Interviewer: A tyrosine sits in a loop between helices at this site on our target, a bacterial DUF86 domain-containing protein. The binder is a 73-residue minibinder.

Target sequence: MQLEEKTLLHDVLIAAERIKSFTHGKDFPTYQIDDMLRAAVERQLEIIGEALNQLSRTNPDLAGRITEYQRIIAFRNILIHGYAQVDNRLVWSVVNDKLPILLVEVRRLLEE

Starting binder: HNYDIRALHRELMRLIRRFGYLSRKYKAAIEAAAPDEAEIKRVFDQTLDAGVALDNFVDWLIRQGIADEVLNQ

Predicted complex (target, then binder):
């Protein structure tokens, strides 16, 4: 694994861990009314999506080892660039259902 | 290339509307009085896949240099 690719994976790991920290012990009603929390989560999703997008261009086989990476990139692009409106419930579900899997897979790839 | 910009705009709008429809369907499924976990999972996956289809189409428009033209119909 090239140094650049490790740096991109490390950026994903740090941003995902930040989202986990920001949302720890919180529920959806809290997320929905807290503009700062939402902005912080969305910023970290932007970092994740950009890093995965760059990884997919540099080393598609490595990016393909991340479960559902195309869904994560697409979700970030829609959310940040405003192709369509994204409901806060959908963001919350992606964070809770997809983020733990991403963390495990990225940690594993970084140990290889 | 001589692209049919109006047809591409219609396809873009269709993909946007499908993503929006599935997002609302997802919200309705998770907020239902008697939530059905299989339905929630199915609609969540459909919504994310609709997102991939939309993003792939926008990415293709960008690579062709026509994204602004198609968006501004």

What kind of evidence do we have?

Designer: Every structure and outcome here is computed; none of these binders has been made or measured.

Interviewer: The first trial is p.Tyr26Phe. In binder helix 1, Tyr26 rests against the target's Arg89, Leu90 and Ser93, and hydrogen-bonds to that serine. Is binding lost?

Designer: No, it's predicted to be preserved. Phenylalanine keeps the packing without the hydrogen bond, which suggests the hydroxyl adds little. The starting design remains the current lead.

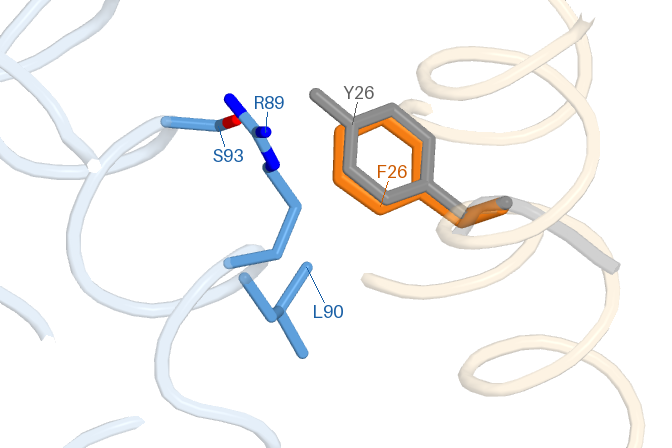
The p.Tyr26Phe swap, with the old side chain gray, the new one orange, and target Arg89, Leu90 and Ser93 blue. Each close-up shows one of several predicted models, with close polar atoms joined by dashes; only those that persist from model to model count as bonds in the text.

Interviewer: Would p.Tyr26His, replacing that same tyrosine, disrupt binding?

Designer: No, it enhances predicted binding and is carried forward. Histidine only grazes those target residues. Elsewhere, binder Asp45 gains a salt bridge to target Lys98 but nears the like-charged Glu68, and binder Phe19 loses target Val86. A smaller ring may let the helices settle differently, though the contacts give no clear explanation.

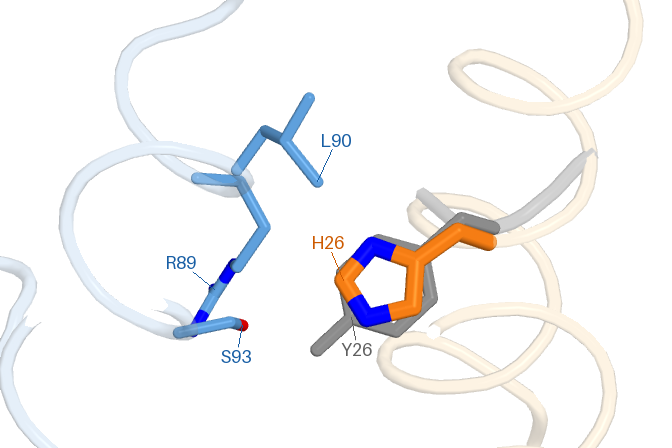
The p.Tyr26His swap beside target Arg89, Leu90 and Ser93.

Interviewer: Leu54, in binder helix 2, lies against target Ile78 and the loop tyrosine, Tyr83. Does the p.Leu54Met variant hold on more tightly?

Designer: Seemingly not; its modelled grip loosens. Methionine keeps those neighbours and reaches target Ala84, while binder Asp45 adds a backbone hydrogen bond to target Arg71. Despite these additions, branched leucine may fit better than a longer, more flexible chain.

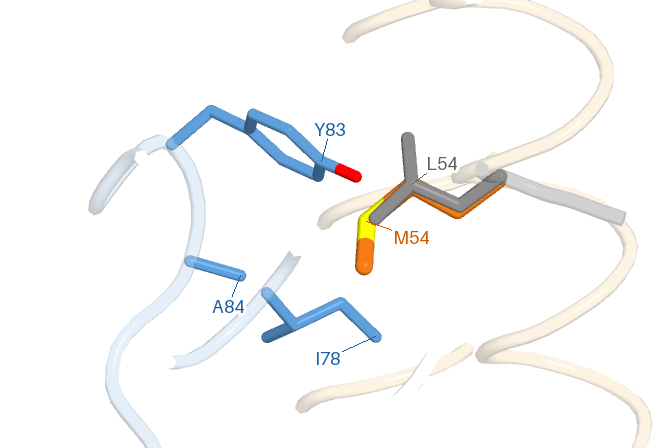
The p.Leu54Met swap with target Ile78, Tyr83 and Ala84.

Interviewer: Leu71, in binder helix 3, has no lasting contact with the target. Which way does binding move with p.Leu71Phe?

Designer: Upward: predicted binding improves, and the swap joins the current lead. The ring brushes target Tyr83, and binder Phe19 regains target Val86. With so little direct contact, the benefit may come from how the binder's own helices pack.

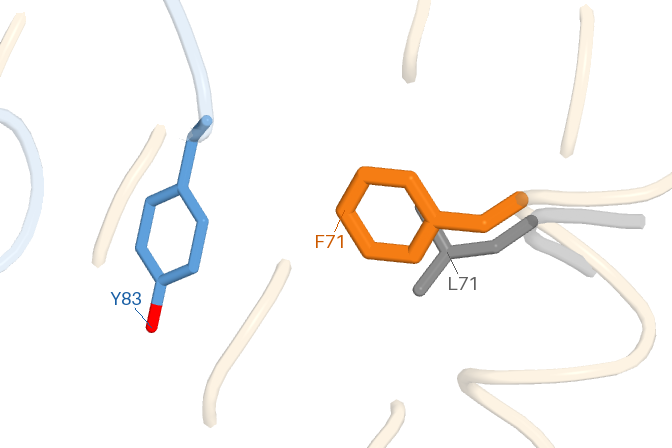
The p.Leu71Phe swap with target Tyr83.

Interviewer: Ile16, in binder helix 1, just skims target Tyr83 and Ala84. Is binding lost with p.Ile16Tyr?

Designer: Yes, computed binding declines sharply. Tyrosine settles against target Ala84, which hardly explains such a loss. Perhaps the space beside the loop is too tight for the ring.

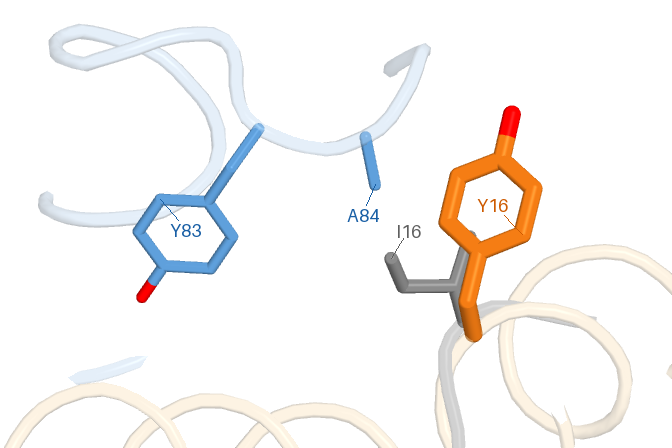
The p.Ile16Tyr swap near target Tyr83 and Ala84.

Interviewer: Leu48, in binder helix 2, nestles against target Arg71 and Lys98. Would p.Leu48Arg disrupt binding?

Designer: Yes, binding is predicted to be severely disrupted. The variant has no reliable placement on the target, so its contacts are unknown. Leucine probably suits the hydrocarbon stems of those positive residues, whereas arginine brings extra length and a repelling charge.

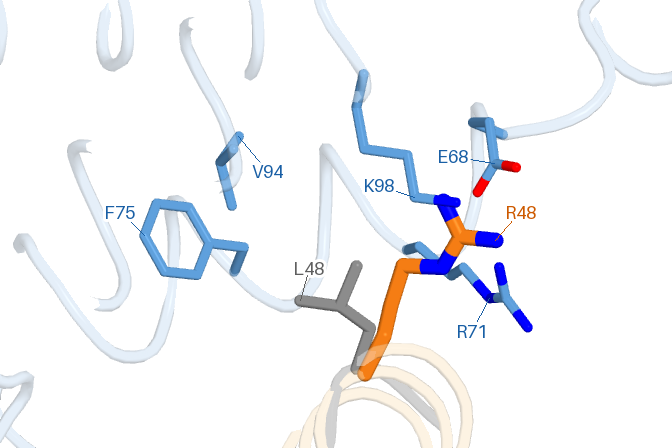
The p.Leu48Arg variant laid onto the earlier design's pose, with target Glu68, Arg71, Phe75, Val94 and Lys98.

Interviewer: On the same binder helix, Asp45 touches target Arg71 and forms salt bridges with it and Lys98. Does the p.Asp45Trp variant hold on more tightly?

Designer: Seemingly not; its predicted grip loosens greatly. Tryptophan lies against target Glu68, Arg71 and Lys98, but the salt bridges vanish, and binder Leu48 loses target Lys98. Added bulk apparently cannot replace a well-placed negative charge.

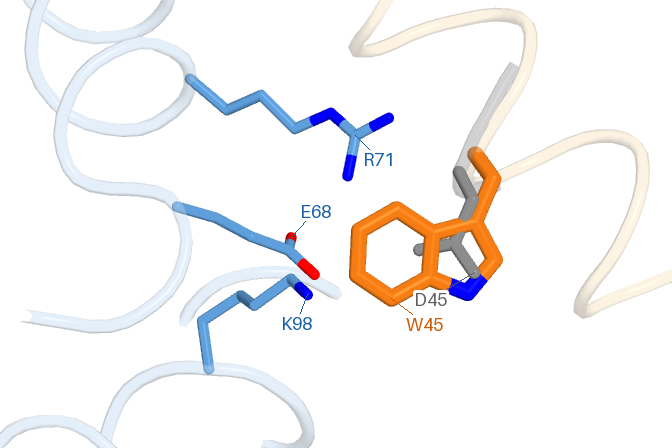
The p.Asp45Trp swap among target Glu68, Arg71 and Lys98.

Interviewer: Gly51, also in binder helix 2, makes faint contact with target Ala74 and Ile78. What is the direction of any change with p.Gly51Trp?

Designer: Downward: modelled binding deteriorates badly, and no dependable bound arrangement emerges. Glycine probably lets this helix approach the target closely, leaving no room for tryptophan.

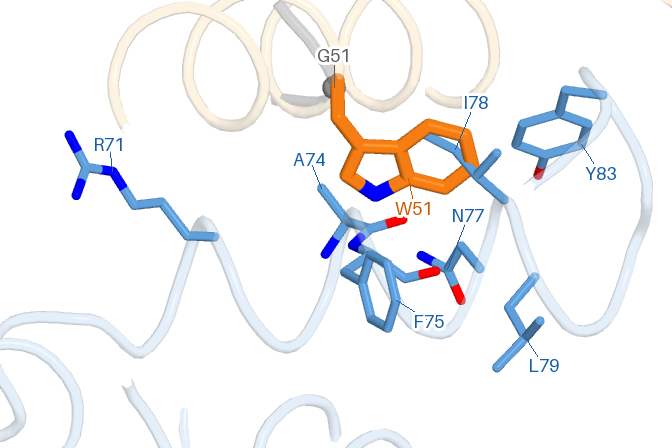
The p.Gly51Trp variant laid onto the earlier design's pose, with target residues including Ala74, Phe75, Asn77 and Ile78.

Interviewer: Further along that helix, binder Ile62 lightly touches target Tyr83. Is binding lost with p.Ile62Lys?

Designer: No, it's expected to be preserved. Lysine hydrogen-bonds to that tyrosine, but the cost of restraining a flexible, well-hydrated side chain may cancel the benefit. The current lead keeps isoleucine.

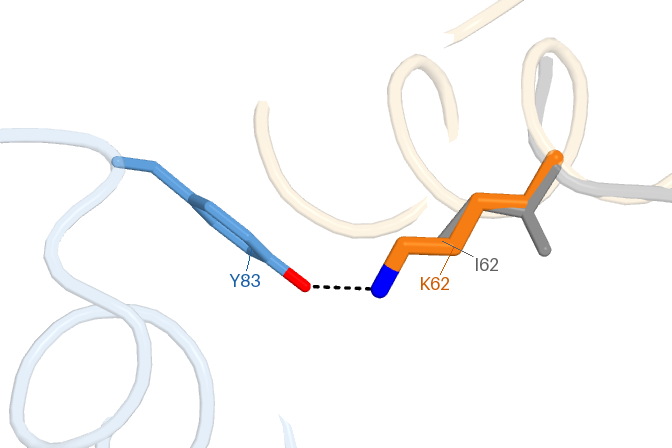
The p.Ile62Lys swap beside target Tyr83.

Interviewer: Asp59, in binder helix 2, has no steady partner on the target. Would p.Asp59Gln disrupt binding?

Designer: No, it enhances binding in the prediction, and the current lead takes it on. Glutamine hydrogen-bonds to target Tyr83, while binder Phe44 loses contact with target Asp97. The longer, neutral side chain plausibly reaches the tyrosine more easily, though removing the charge could also matter.

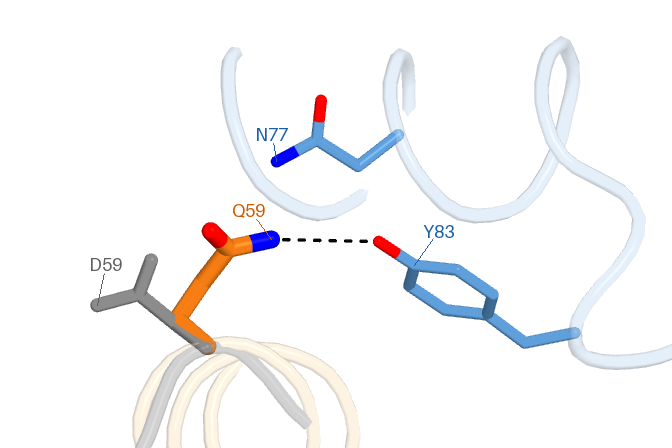
The p.Asp59Gln swap with target Asn77 and Tyr83.

Interviewer: Binder Leu54 still sits against target Ile78 and Tyr83. Does the p.Leu54Tyr variant hold on more tightly?

Designer: Seemingly not; its computed grip is far looser. Tyrosine keeps those contacts and hydrogen-bonds to the backbone of target Tyr83. Binder Phe44 regains target Asp97, but binder Phe19 and Leu48 lose target Val86 and Lys98, respectively. As with methionine, I infer that leucine's shape matters more than added contacts.

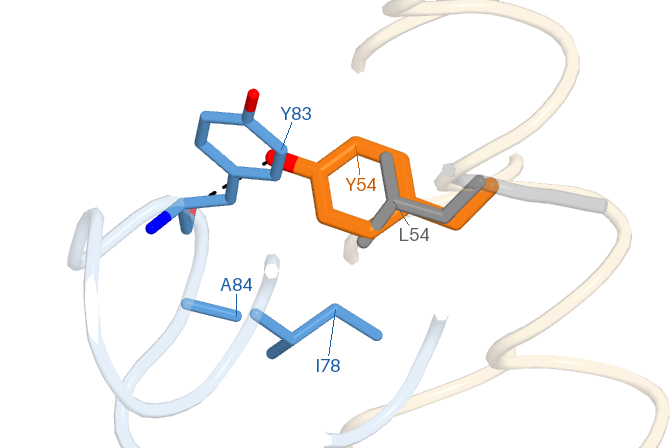
The p.Leu54Tyr swap with target Ile78, Tyr83 and Ala84.

Interviewer: Ile30, in binder helix 1, leans on target Arg89. Which way does binding go with p.Ile30Lys?

Designer: Neither way, by prediction, so the current lead stands. Lysine still lies along the arginine despite their like charges, and binder His26 gains a hydrogen bond to target Ser93. Surrounding water may soften the repulsion.

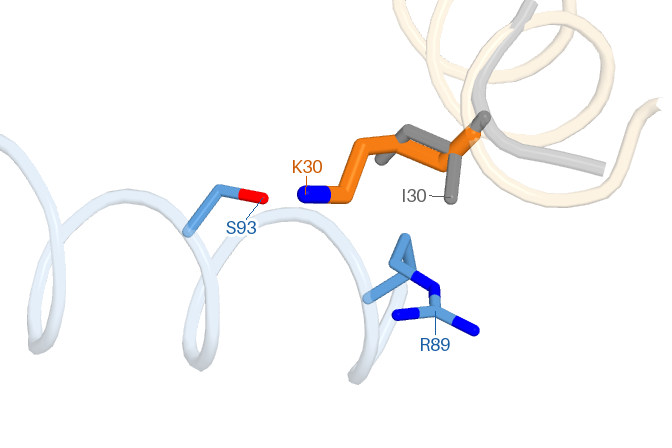
The p.Ile30Lys swap with target Arg89 and Ser93.

Interviewer: Return to binder Leu48, against target Arg71 and Lys98. Is binding lost with p.Leu48Phe?

Designer: Yes, predicted binding declines. On the target, the ring keeps Arg71 and reaches Phe75 and Val94, but leaves Lys98. Binder Asp45 also loses its packing against target Arg71 and its salt bridge to Lys98. Together with the arginine trial, this suggests larger side chains unsettle the patch.

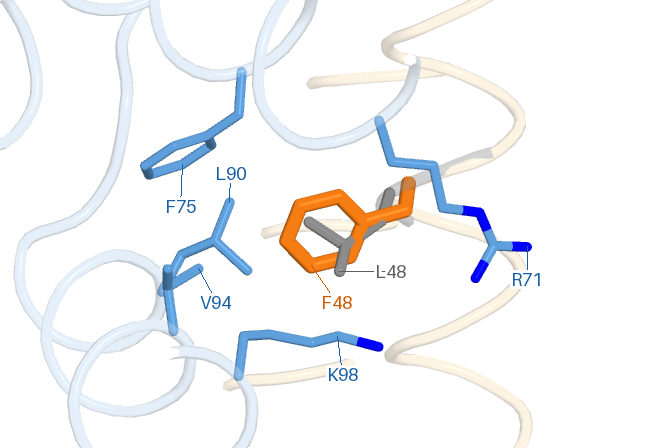
The p.Leu48Phe swap among target Arg71, Phe75, Leu90, Val94 and Lys98.

Interviewer: Would p.Ile30Val, shortening the binder residue that leans on target Arg89, disrupt binding?

Designer: No, modelled binding looks undisturbed. Valine keeps that contact, and binder His26 again hydrogen-bonds to target Ser93. The position seems tolerant, and isoleucine stays.

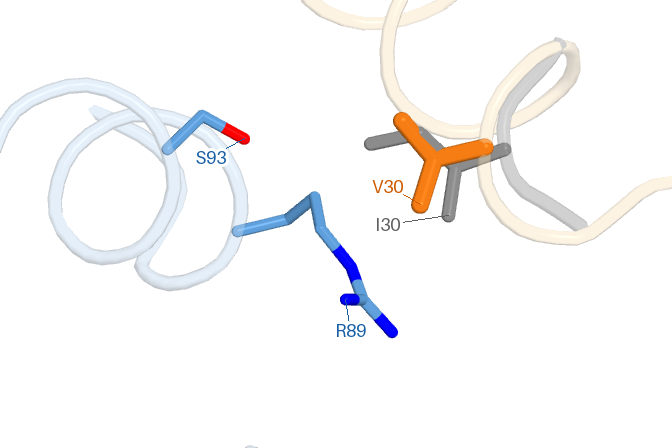
The p.Ile30Val swap with target Arg89 and Ser93.

Interviewer: Thr47, in binder helix 2, meets target Leu90. Does the p.Thr47Tyr variant hold on more tightly?

Designer: Seemingly not; its predicted grip weakens drastically. Tyrosine still meets that leucine, but binder Phe19 no longer does. Binder Lys27 loses its salt bridge to target Asp87, and binder Leu48 parts from target Lys98. The large ring may wedge the surfaces apart.

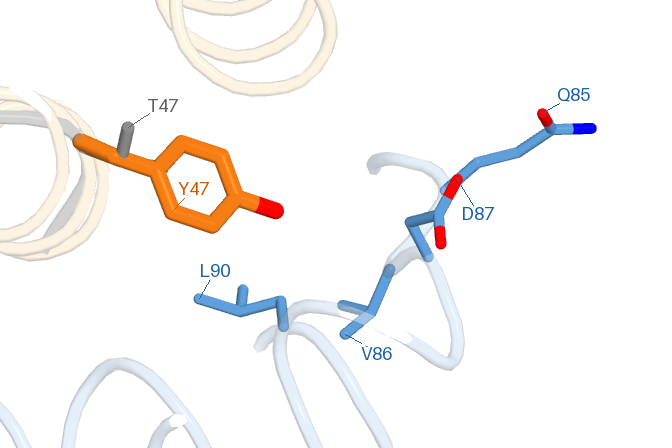
The p.Thr47Tyr swap near target Gln85, Val86, Asp87 and Leu90.

Interviewer: Glu31, in binder helix 1, forms a salt bridge with target Arg89. In which direction does p.Glu31Trp move binding?

Designer: No directional change is predicted, and the swap is left out. Tryptophan finds no stable target contact, while binder Lys27 gains packing against target Asp87. The lost bridge may be worth little, as is common for exposed charge pairs.

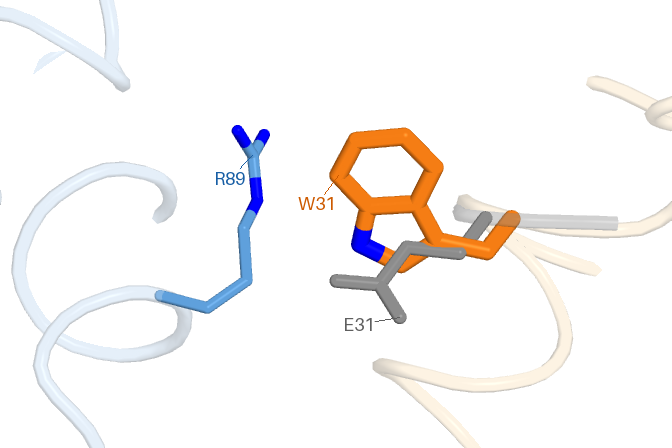
The p.Glu31Trp swap with target Arg89.

Interviewer: Which design comes out best overall?

Designer: The one carrying p.Tyr26His + p.Asp59Gln + p.Leu71Phe. Its predicted binding is far better than the starting binder's, and its interface is modelled with confidence.

Final sequence: HNYDIRALHRELMRLIRRFGYLSRKHKAAIEAAAPDEAEIKRVFDQTLDAGVALDNFVQWLIRQGIADEVFNQ

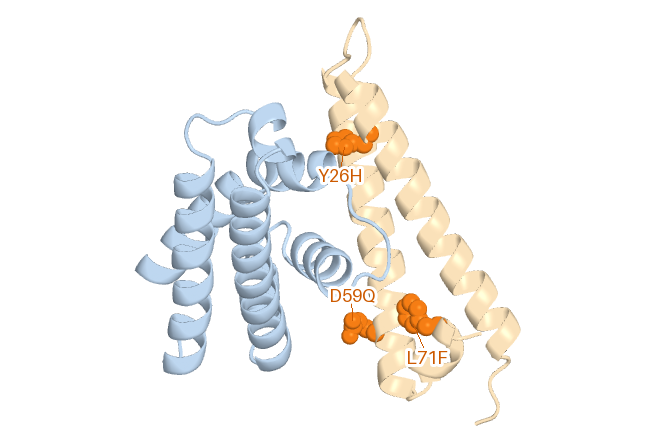
The whole final complex, with the target pale blue, the binder pale orange, and side chains that differ from the start as orange spheres.

Interviewer: So what does this target want from a binder?

Designer: The predictions favor a close-fitting helix 2 on the binder: negative Asp45 facing target Arg71 and Lys98, leucines at 48 and 54, and small residues at 47 and 51. Binder Phe19 and Phe44 cover the nonpolar surface around target Leu90, while binder Asp49 and Asp55 pair with target Arg71 and Asn77, though no trial varies these.

Around that core, they favor histidine at binder position 26, phenylalanine at 71, and a glutamine at 59 that reaches target Tyr83. Binder positions 30, 31 and 62 tolerate the swaps tried. Avoid large aromatics at 16, 45, 47 and 51, and longer or bulkier replacements for Leu48 and Leu54, especially a positive one at 48.